# Mutations in a minibinder against a Ruegeria HEAT repeat protein

The target is a HEAT repeat protein from Ruegeria.

Target sequence: MATVDDLRNELTDYDGRDPSVLSEIAARHEDQPWFLSSLADLAPDEEAVVSEGATWIIKAMVEKGHDFMPQDVERLVVGLDEVTAWQAQLHICQSLVHMSVPQEVEPILKQWLNPLLDAPRPFVRAWATDALCRLCDKHSDRWNVLEQMSEDKAASVRSRVRNLMTEFGER

Starting binder sequence: SSRIDRREEKLERLKKKFDELDARLKAATSEEERDALLRELRALKRELQAIAPEIENSSDADDDLGDQVYEVIDKIVELESQ

Modelled complex:
């Protein structure tokens, strides 16, 4: 679609470091009903900066309170296996707490998140832990994840686990 | 200087402060001295905890800088448990 192709071309200006261009793109389009759906389609893009930029904007918008609807979550899930840039993976993990995840796709998200508990980047492991434990229906499953990650070698992971254990308690 | 450089400079100052407090804690000879130093370490921990979310939530999340912040936090928590 021409709108998705145009958005993709805008995202190719992202240098992978300075988000100012991403904020400008978001400001131009944030009120358009097609915007978040198009970003979900671009999350698995072959170009790393497109994938990183699209997922950064998704994160920024849901953190501001924009609705990422169940249909948008379903679109995102279709391409999850193609999201390989660690920054894009991180952005998705940070976004999940702000999304209305349909029960039907929860198993797919959990399956995607599980390998990220072993990711080489500490922030990816930390936020995958956060996202995964929030998706667990049973407290025992949640607590098993938290206990597993409580011994992680990275301080950022251990600190996030400690905070999550406080938030959820032993109940 | 970039936002990352400013964060790196602040972290270096806080790490030096930690090293000073840690050395004084190891040399402390009374519980009163130890308690005062632990209070200073808790204040330092709060400063580190204030900058940690900014690093984690940035568009270019800096794993190395973030881990350095959390390593000092962990060292303070360990000292508090002794």
């Amino acid at each position: 679609m021409a709108t998705v192709d145009d958005l993709r071309n805008e995202l190719t200006d992202y240098d992978g470091r300075d988000p100012s261009v991403l904020s400008e793109i978001a400001a131009r389009h944030e009120d358009q009903p097609w915007f978040l759906s198009s970003l979900a389609d671009l999350a698995p893009d072959e170009e790393a900066v497109v994938s990183e930029g699209a997922t950064w904007i998704i994160k920024a918008m849901v953190e501001k309170g924009h609705d990422f609807m169940p249909q948008d979550v379903e679109r995102l899930v279709v391409g999850l296996d193609e999201v390989t840039a660690w920054q894009a993976q991180l952005h998705i993990c940070q976004s999940l707490v702000h999304m209305s995840v349909p029960q039907e796709v929860e198993p797919i998200l959990k399956q995607w998140l599980n390998p990220l508990l072993d990711a080489p980047r500490p922030f990816v492991r930390a936020w995958a832990t956060d996202a995964l434990c929030r998706l667990c229906d049973k407290h025992s499953d949640r607590w098993n994840v938290l206990e597993q990650m409580s011994e992680d070698k990275a301080a950022s992971v251990r600190s996030r686990v400690r905070n999550l254990m406080t938030e959820f308690g032993e109940r | 200087s970039s936002r990352i450089d400013r964060r790196e400079e602040k972290l270096e100052r806080l790490k030096k402060k930690f090293d000073e407090l840690d050395a004084r804690l190891k040399a402390a000879t009374s519980e009163e001295e130890r308690d005062a130093l632990l209070r200073e370490l808790r204040a330092l921990k709060r400063e580190l905890q204030a900058i940690a979310p900014e690093i984690e939530n940035s568009s270019d999340a800096d794993d190395d800088l973030g881990d350095q912040v959390y390593e000092v936090i962990d060292k303070i928590v360990e000292l508090e448990s002794q």

All structures and binding effects described here are predicted by computation, not measured in a laboratory.

## Helix 3, the preceding loop and helix 2

As far as predicted binding goes, Asp74→Glu is beneficial. In binder helix 3, Asp74 forms salt bridges with target Arg158 and Arg162. The longer glutamate keeps the charge but pairs only with Arg158, and binder Asp60 loses contact with target Arg17, so the contacts do not explain the gain. This mutant becomes the parent sequence.

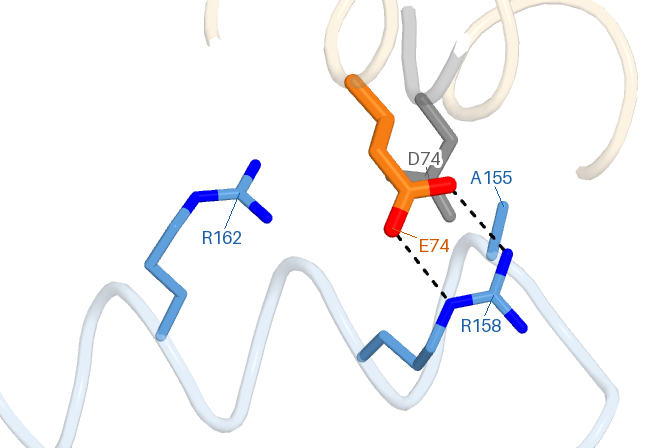
Asp74→Glu near target Ala155, Arg158 and Arg162, with the old side chain gray, the new one orange and target residues blue. Here and below, any dashes link polar atoms that lie close in one sampled model; the text follows the consensus of the predictions, so the two can differ.

With Ala61→Met, binding is expected to stay about level with the parent sequence. Ala61, in the binder loop before helix 3, lies against target Trp86 and Phe123. Methionine also reaches target Leu90, and binder Tyr70 picks up Phe123. This nonpolar patch appears to tolerate a larger side chain without rewarding it, and alanine stays.

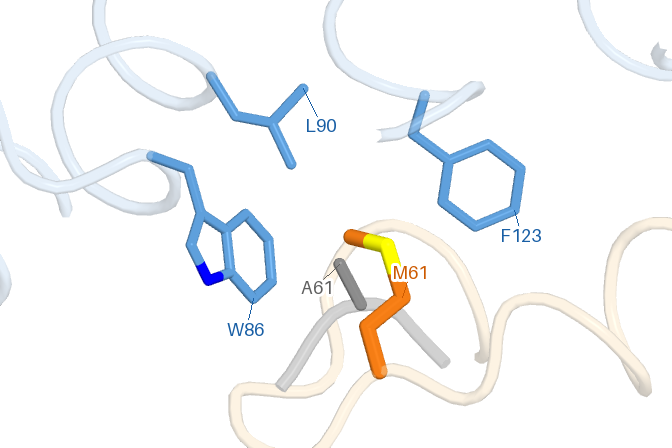
Ala61→Met near target Trp86, Leu90 and Phe123.

Glu56→Arg is predicted to be a large step backward. Glu56, in binder helix 2, rests against target Phe123 and hydrogen-bonds to Trp127, and in the starting design it pairs with target Arg160. The mutant cannot be placed reliably on the target. Reversing the charge near Arg160 probably turns attraction into repulsion, and Glu56 is retained.

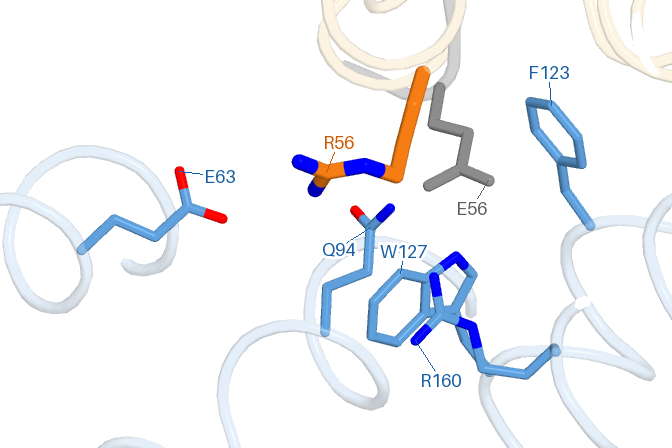
Glu56→Arg near target Gln94, Phe123, Trp127 and Arg160.

The modelled grip of the Ser59→His + Glu74→Asp mutant loosens. In the binder loop, Ser59 touches target Arg17 and hydrogen-bonds to its backbone. Histidine reaches further, contacting target Arg17 and Gln87 and hydrogen-bonding to Tyr14, Glu52 and the Gly16 backbone. Asp74 regains Arg162 but undoes the earlier favorable mutation, so histidine need not be responsible for the loss. Neither mutation is kept.

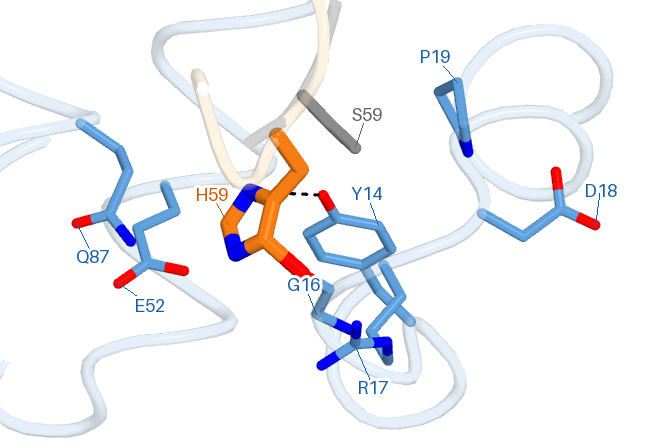
Ser59→His near target Tyr14, Gly16, Arg17, Glu52 and Gln87.

## The loop and its flanking helices

For binding, Ser2→Pro + Asn57→Ser + Asp60→Pro is predicted to be detrimental. Binder Ser2 and Asp60 make no stable target contact in the parent sequence, while Asn57 in helix 2 only grazes target Trp56, Lys59 and Gln94. The mutant has no dependable binding position and is discarded. Such sparse contacts do not reveal which mutation is at fault.

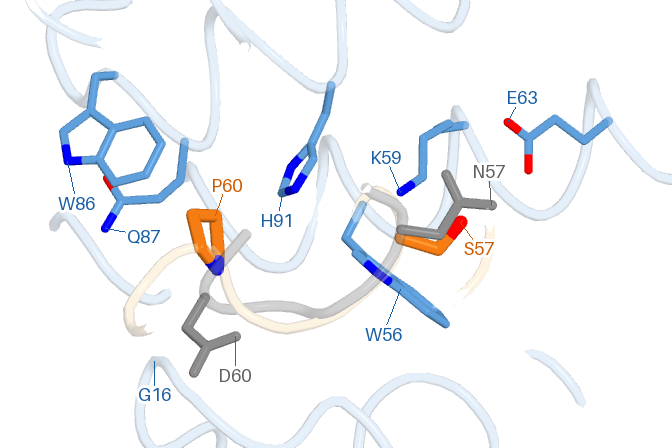
Asn57→Ser and Asp60→Pro near target Gly16, Trp56, Lys59 and Gln87.

With Ile51→Leu + Asp60→Pro, binding is expected to increase. Position 51 in binder helix 2 stays off the target, whereas Pro60 now meets target Arg17. Binder Ser59 exchanges Arg17 for target Pro19 and a hydrogen bond to Tyr14. Binder Asp63 gains target Phe123, and Glu56 loses its hydrogen bond to Trp127. Proline may stiffen the loop in a useful shape, although its effect is not separated from that of Leu51. Both enter the parent sequence, suggesting that Pro60 alone does not account for the previous loss.

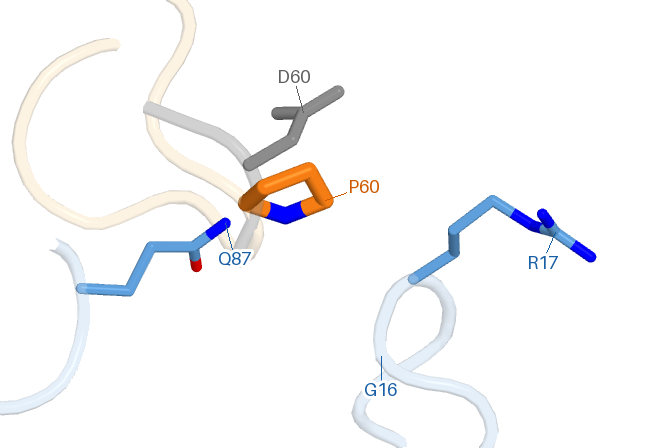
Asp60→Pro near target Gly16, Arg17 and Gln87.

Ala61→Leu + Asp63→Met is a predicted step backward from the parent sequence. Asp63, at the start of binder helix 3, forms a salt bridge with target Arg121 and touches Pro122 and Phe123. Methionine cannot make that bridge and settles against target Trp86, Leu90 and Phe123, while binder residue 61 moves from Phe123 to Arg17. The binder shifts, and its Ser59 and Pro60 lose target Tyr14 and Arg17, respectively. The new nonpolar contacts apparently fail to compensate, and the pair is dropped.

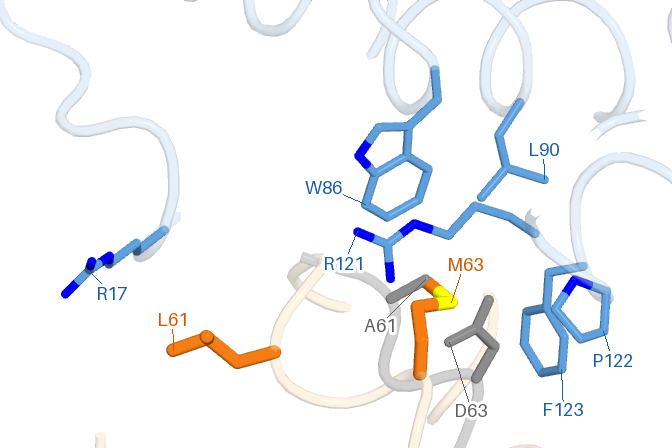
Ala61→Leu and Asp63→Met near target Arg17, Trp86, Leu90, Arg121 and Phe123.

The Pro60→Tyr + Asp62→Leu mutant is expected to hold the target less tightly. Tyrosine keeps the loop's contact with target Arg17, but leucine loses the marginal one between binder Asp62 and target Phe123. Some contacts form elsewhere, while binder Ala61 and Glu71 lose target Phe123 and Ala155, respectively. A more flexible loop or a newly exposed leucine could be the cause. The parent sequence stands.

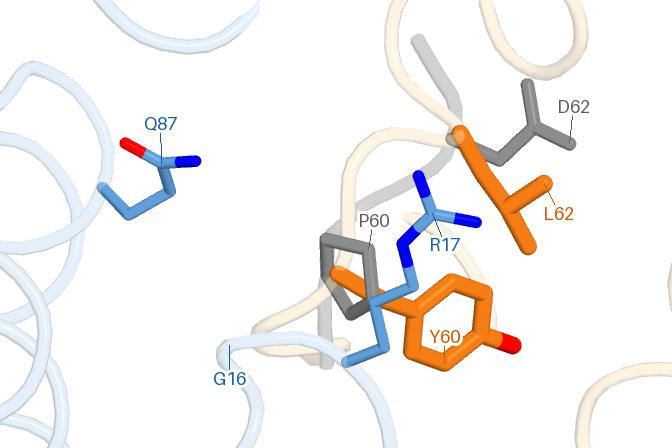
Pro60→Tyr and Asp62→Leu near target Gly16, Arg17 and Gln87.

## The contact face of helix 3

In predicted binding, Asp63→Glu + Glu74→Asp is strongly detrimental, and it is set aside. Binder Glu63 still pairs with target Arg121 but leaves Pro122. Position 74 bridges target Arg158 and Arg162 both before and after the change. Meanwhile, the binder loop loses target Tyr14, Arg17 and Pro19. Because the charges are conserved, side-chain length probably matters for seating the helix and loop, though the two mutations share the result.

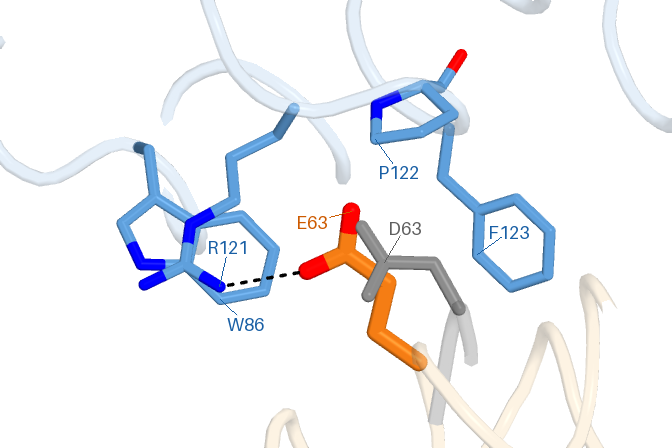
Asp63→Glu near target Trp86, Arg121, Pro122 and Phe123.

With Ile55→Arg + Tyr70→Asp + Glu74→Lys, binding is expected to fall sharply, and no reliable complex emerges. In the parent sequence, Ile55 of helix 2 lies against target Phe123, and Tyr70 of helix 3 covers target Ala155, Ser156 and Ser159. Both become charged, while Lys74 would face the like charges of target Arg158 and Arg162. Any of these changes could be damaging, and none is adopted.

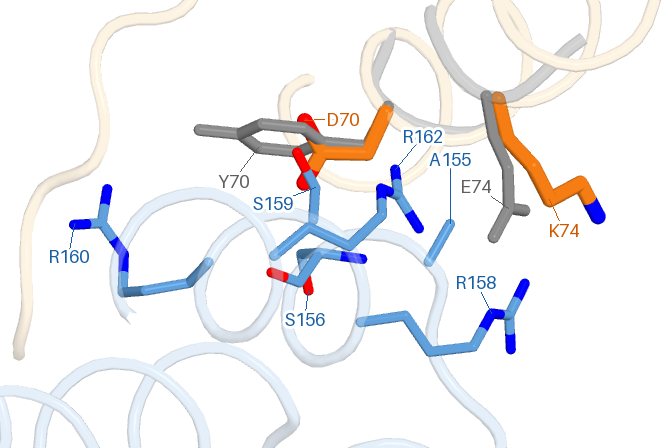
Tyr70→Asp and Glu74→Lys near target Ala155, Ser156, Arg158, Ser159 and Arg162, with the mutant laid onto the parent's pose.

Asp62→Gln + Tyr70→Ile + Glu71→Met is likewise a large predicted setback, with an uncertain binding position. The mutations remove the loop acid that skims target Phe123, the tyrosine over target Ala155, Ser156 and Ser159, and the glutamate beside Ala155. A flat ring may cover these small residues better than either isoleucine or aspartate, but neither replacement is tested alone. The parent sequence is unchanged.

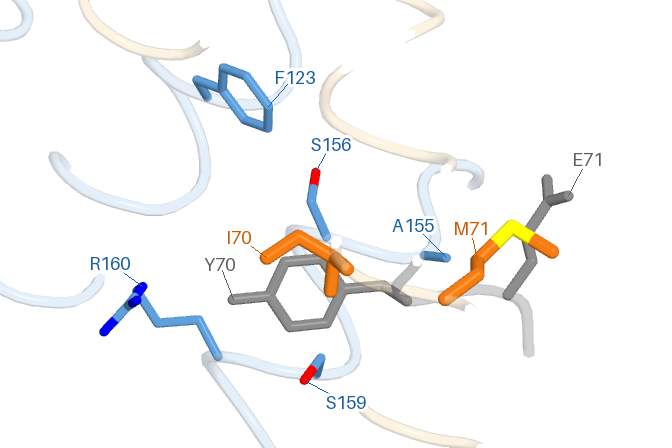
Tyr70→Ile and Glu71→Met near target Phe123, Ala155, Ser156 and Ser159.

## The loop and the aromatic surface

The modelled grip of the Ser59→Phe mutant tightens. Binder Ser59 hydrogen-bonds to target Tyr14 and touches Pro19 and Trp56. Phenylalanine gives up that hydrogen bond and nestles among target Tyr14, Leu22, Glu52, Trp56, Gln87 and His91. Binder Ala61 also gains target Trp86 and a backbone hydrogen bond with Gln87. The ring probably fills a partly aromatic pocket that serine leaves largely empty. This single mutation is carried forward.

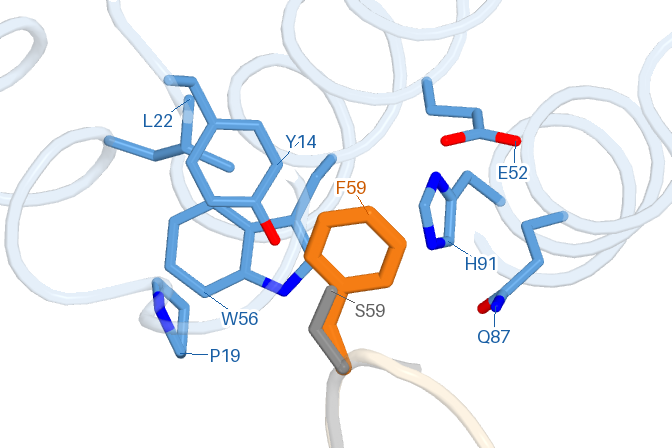
Ser59→Phe among target Tyr14, Leu22, Glu52, Trp56, Gln87 and His91.

Where binding is concerned, Ala61→Glu is predicted to be detrimental. Glutamate keeps target Trp86 but loses Phe123, and its backbone hydrogen bond switches from target Gln87 to Arg121. The binder shifts, and Phe59 loses target Tyr14. Since methionine is tolerated here in an earlier parent sequence, charge is a likelier problem than size on this nonpolar patch. Ala61 remains.

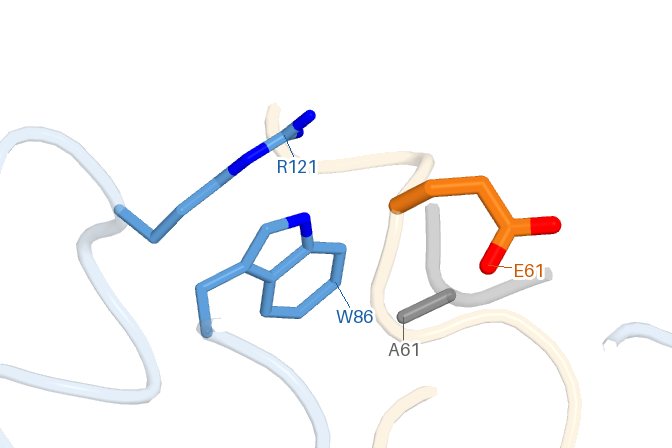
Ala61→Glu near target Trp86 and Arg121, with the old binder laid onto the new pose.

## Helix 3 and positions outside the interface

With Lys10→Glu + Asp63→Glu + Glu74→Asp, binding is expected to drop steeply, and the parent sequence is kept. Position 10 in binder helix 1 has no stable target contact in either form. Glu63 loses target Arg121, Pro122 and Phe123. Asp74 keeps its salt bridges but leaves target Ala155, and binder Asp67 loses Ala154 and Ala155. The same exchange at positions 63 and 74 thus accompanies a large loss again, consistent with helix 3 needing a particular reach at each site.

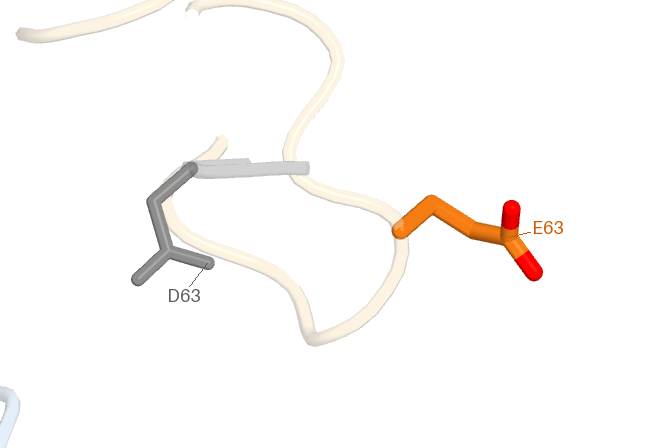
Asp63→Glu with the old binder laid onto the new pose and no target residue close enough to be drawn.

Asp5→Gln + Glu8→Ile + Gln49→Asn is a predicted improvement over the parent sequence and is adopted. None of these positions, in binder helices 1 and 2, makes stable target contact before or after mutation. Binder Asn57 now hydrogen-bonds to target Lys59 through its side chain instead of its backbone, and binder Glu74 loses target Arg162. These changes do not explain the gain, which may be indirect.

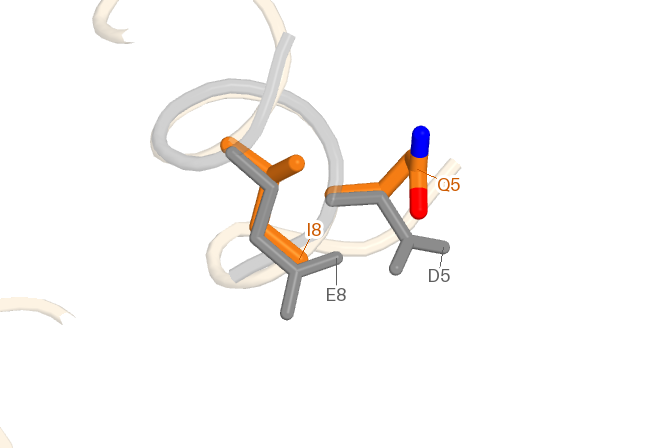
Asp5→Gln and Glu8→Ile, with no target residue close enough to be drawn.

## Interface preferences of the target

The best design carries Asp5→Gln + Glu8→Ile + Gln49→Asn + Ile51→Leu + Ser59→Phe + Asp60→Pro + Asp74→Glu. It is predicted to bind far better than the starting design, with a confidently modelled interface.

Final binder sequence: SSRIQRRIEKLERLKKKFDELDARLKAATSEEERDALLRELRALKRELNALAPEIENSFPADDDLGDQVYEVIEKIVELESQ

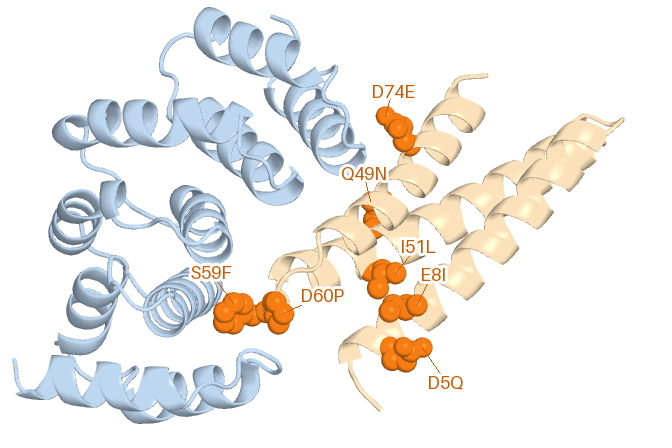
The final complex, with the target pale blue, the binder pale orange and side chains that differ from the start as orange spheres.

The predictions favor a binder that combines nonpolar contacts around its loop with acids facing the target's arginines. Binder Phe59 occupies the pocket lined by target Tyr14, Leu22, Trp56 and His91, while binder Ile55 and an uncharged residue 61, alanine or methionine, meet target Phe123. The favored acids are binder Glu56 for target Arg160, Asp63 for Arg121 and Glu74 for Arg158. Binder Pro60 against target Arg17 and Tyr70 over the Ala155 patch also appear suitable, though that evidence comes only from combined mutations. Binder Asp67 hydrogen-bonds to target Ala155 and Ser156 but is never varied.

The predictions disfavor arginine at binder position 56, glutamate at 61, and combinations that replace Tyr70 or Asp63, even when the charge at 63 is conserved. Additional contacts alone do not ensure better predicted binding.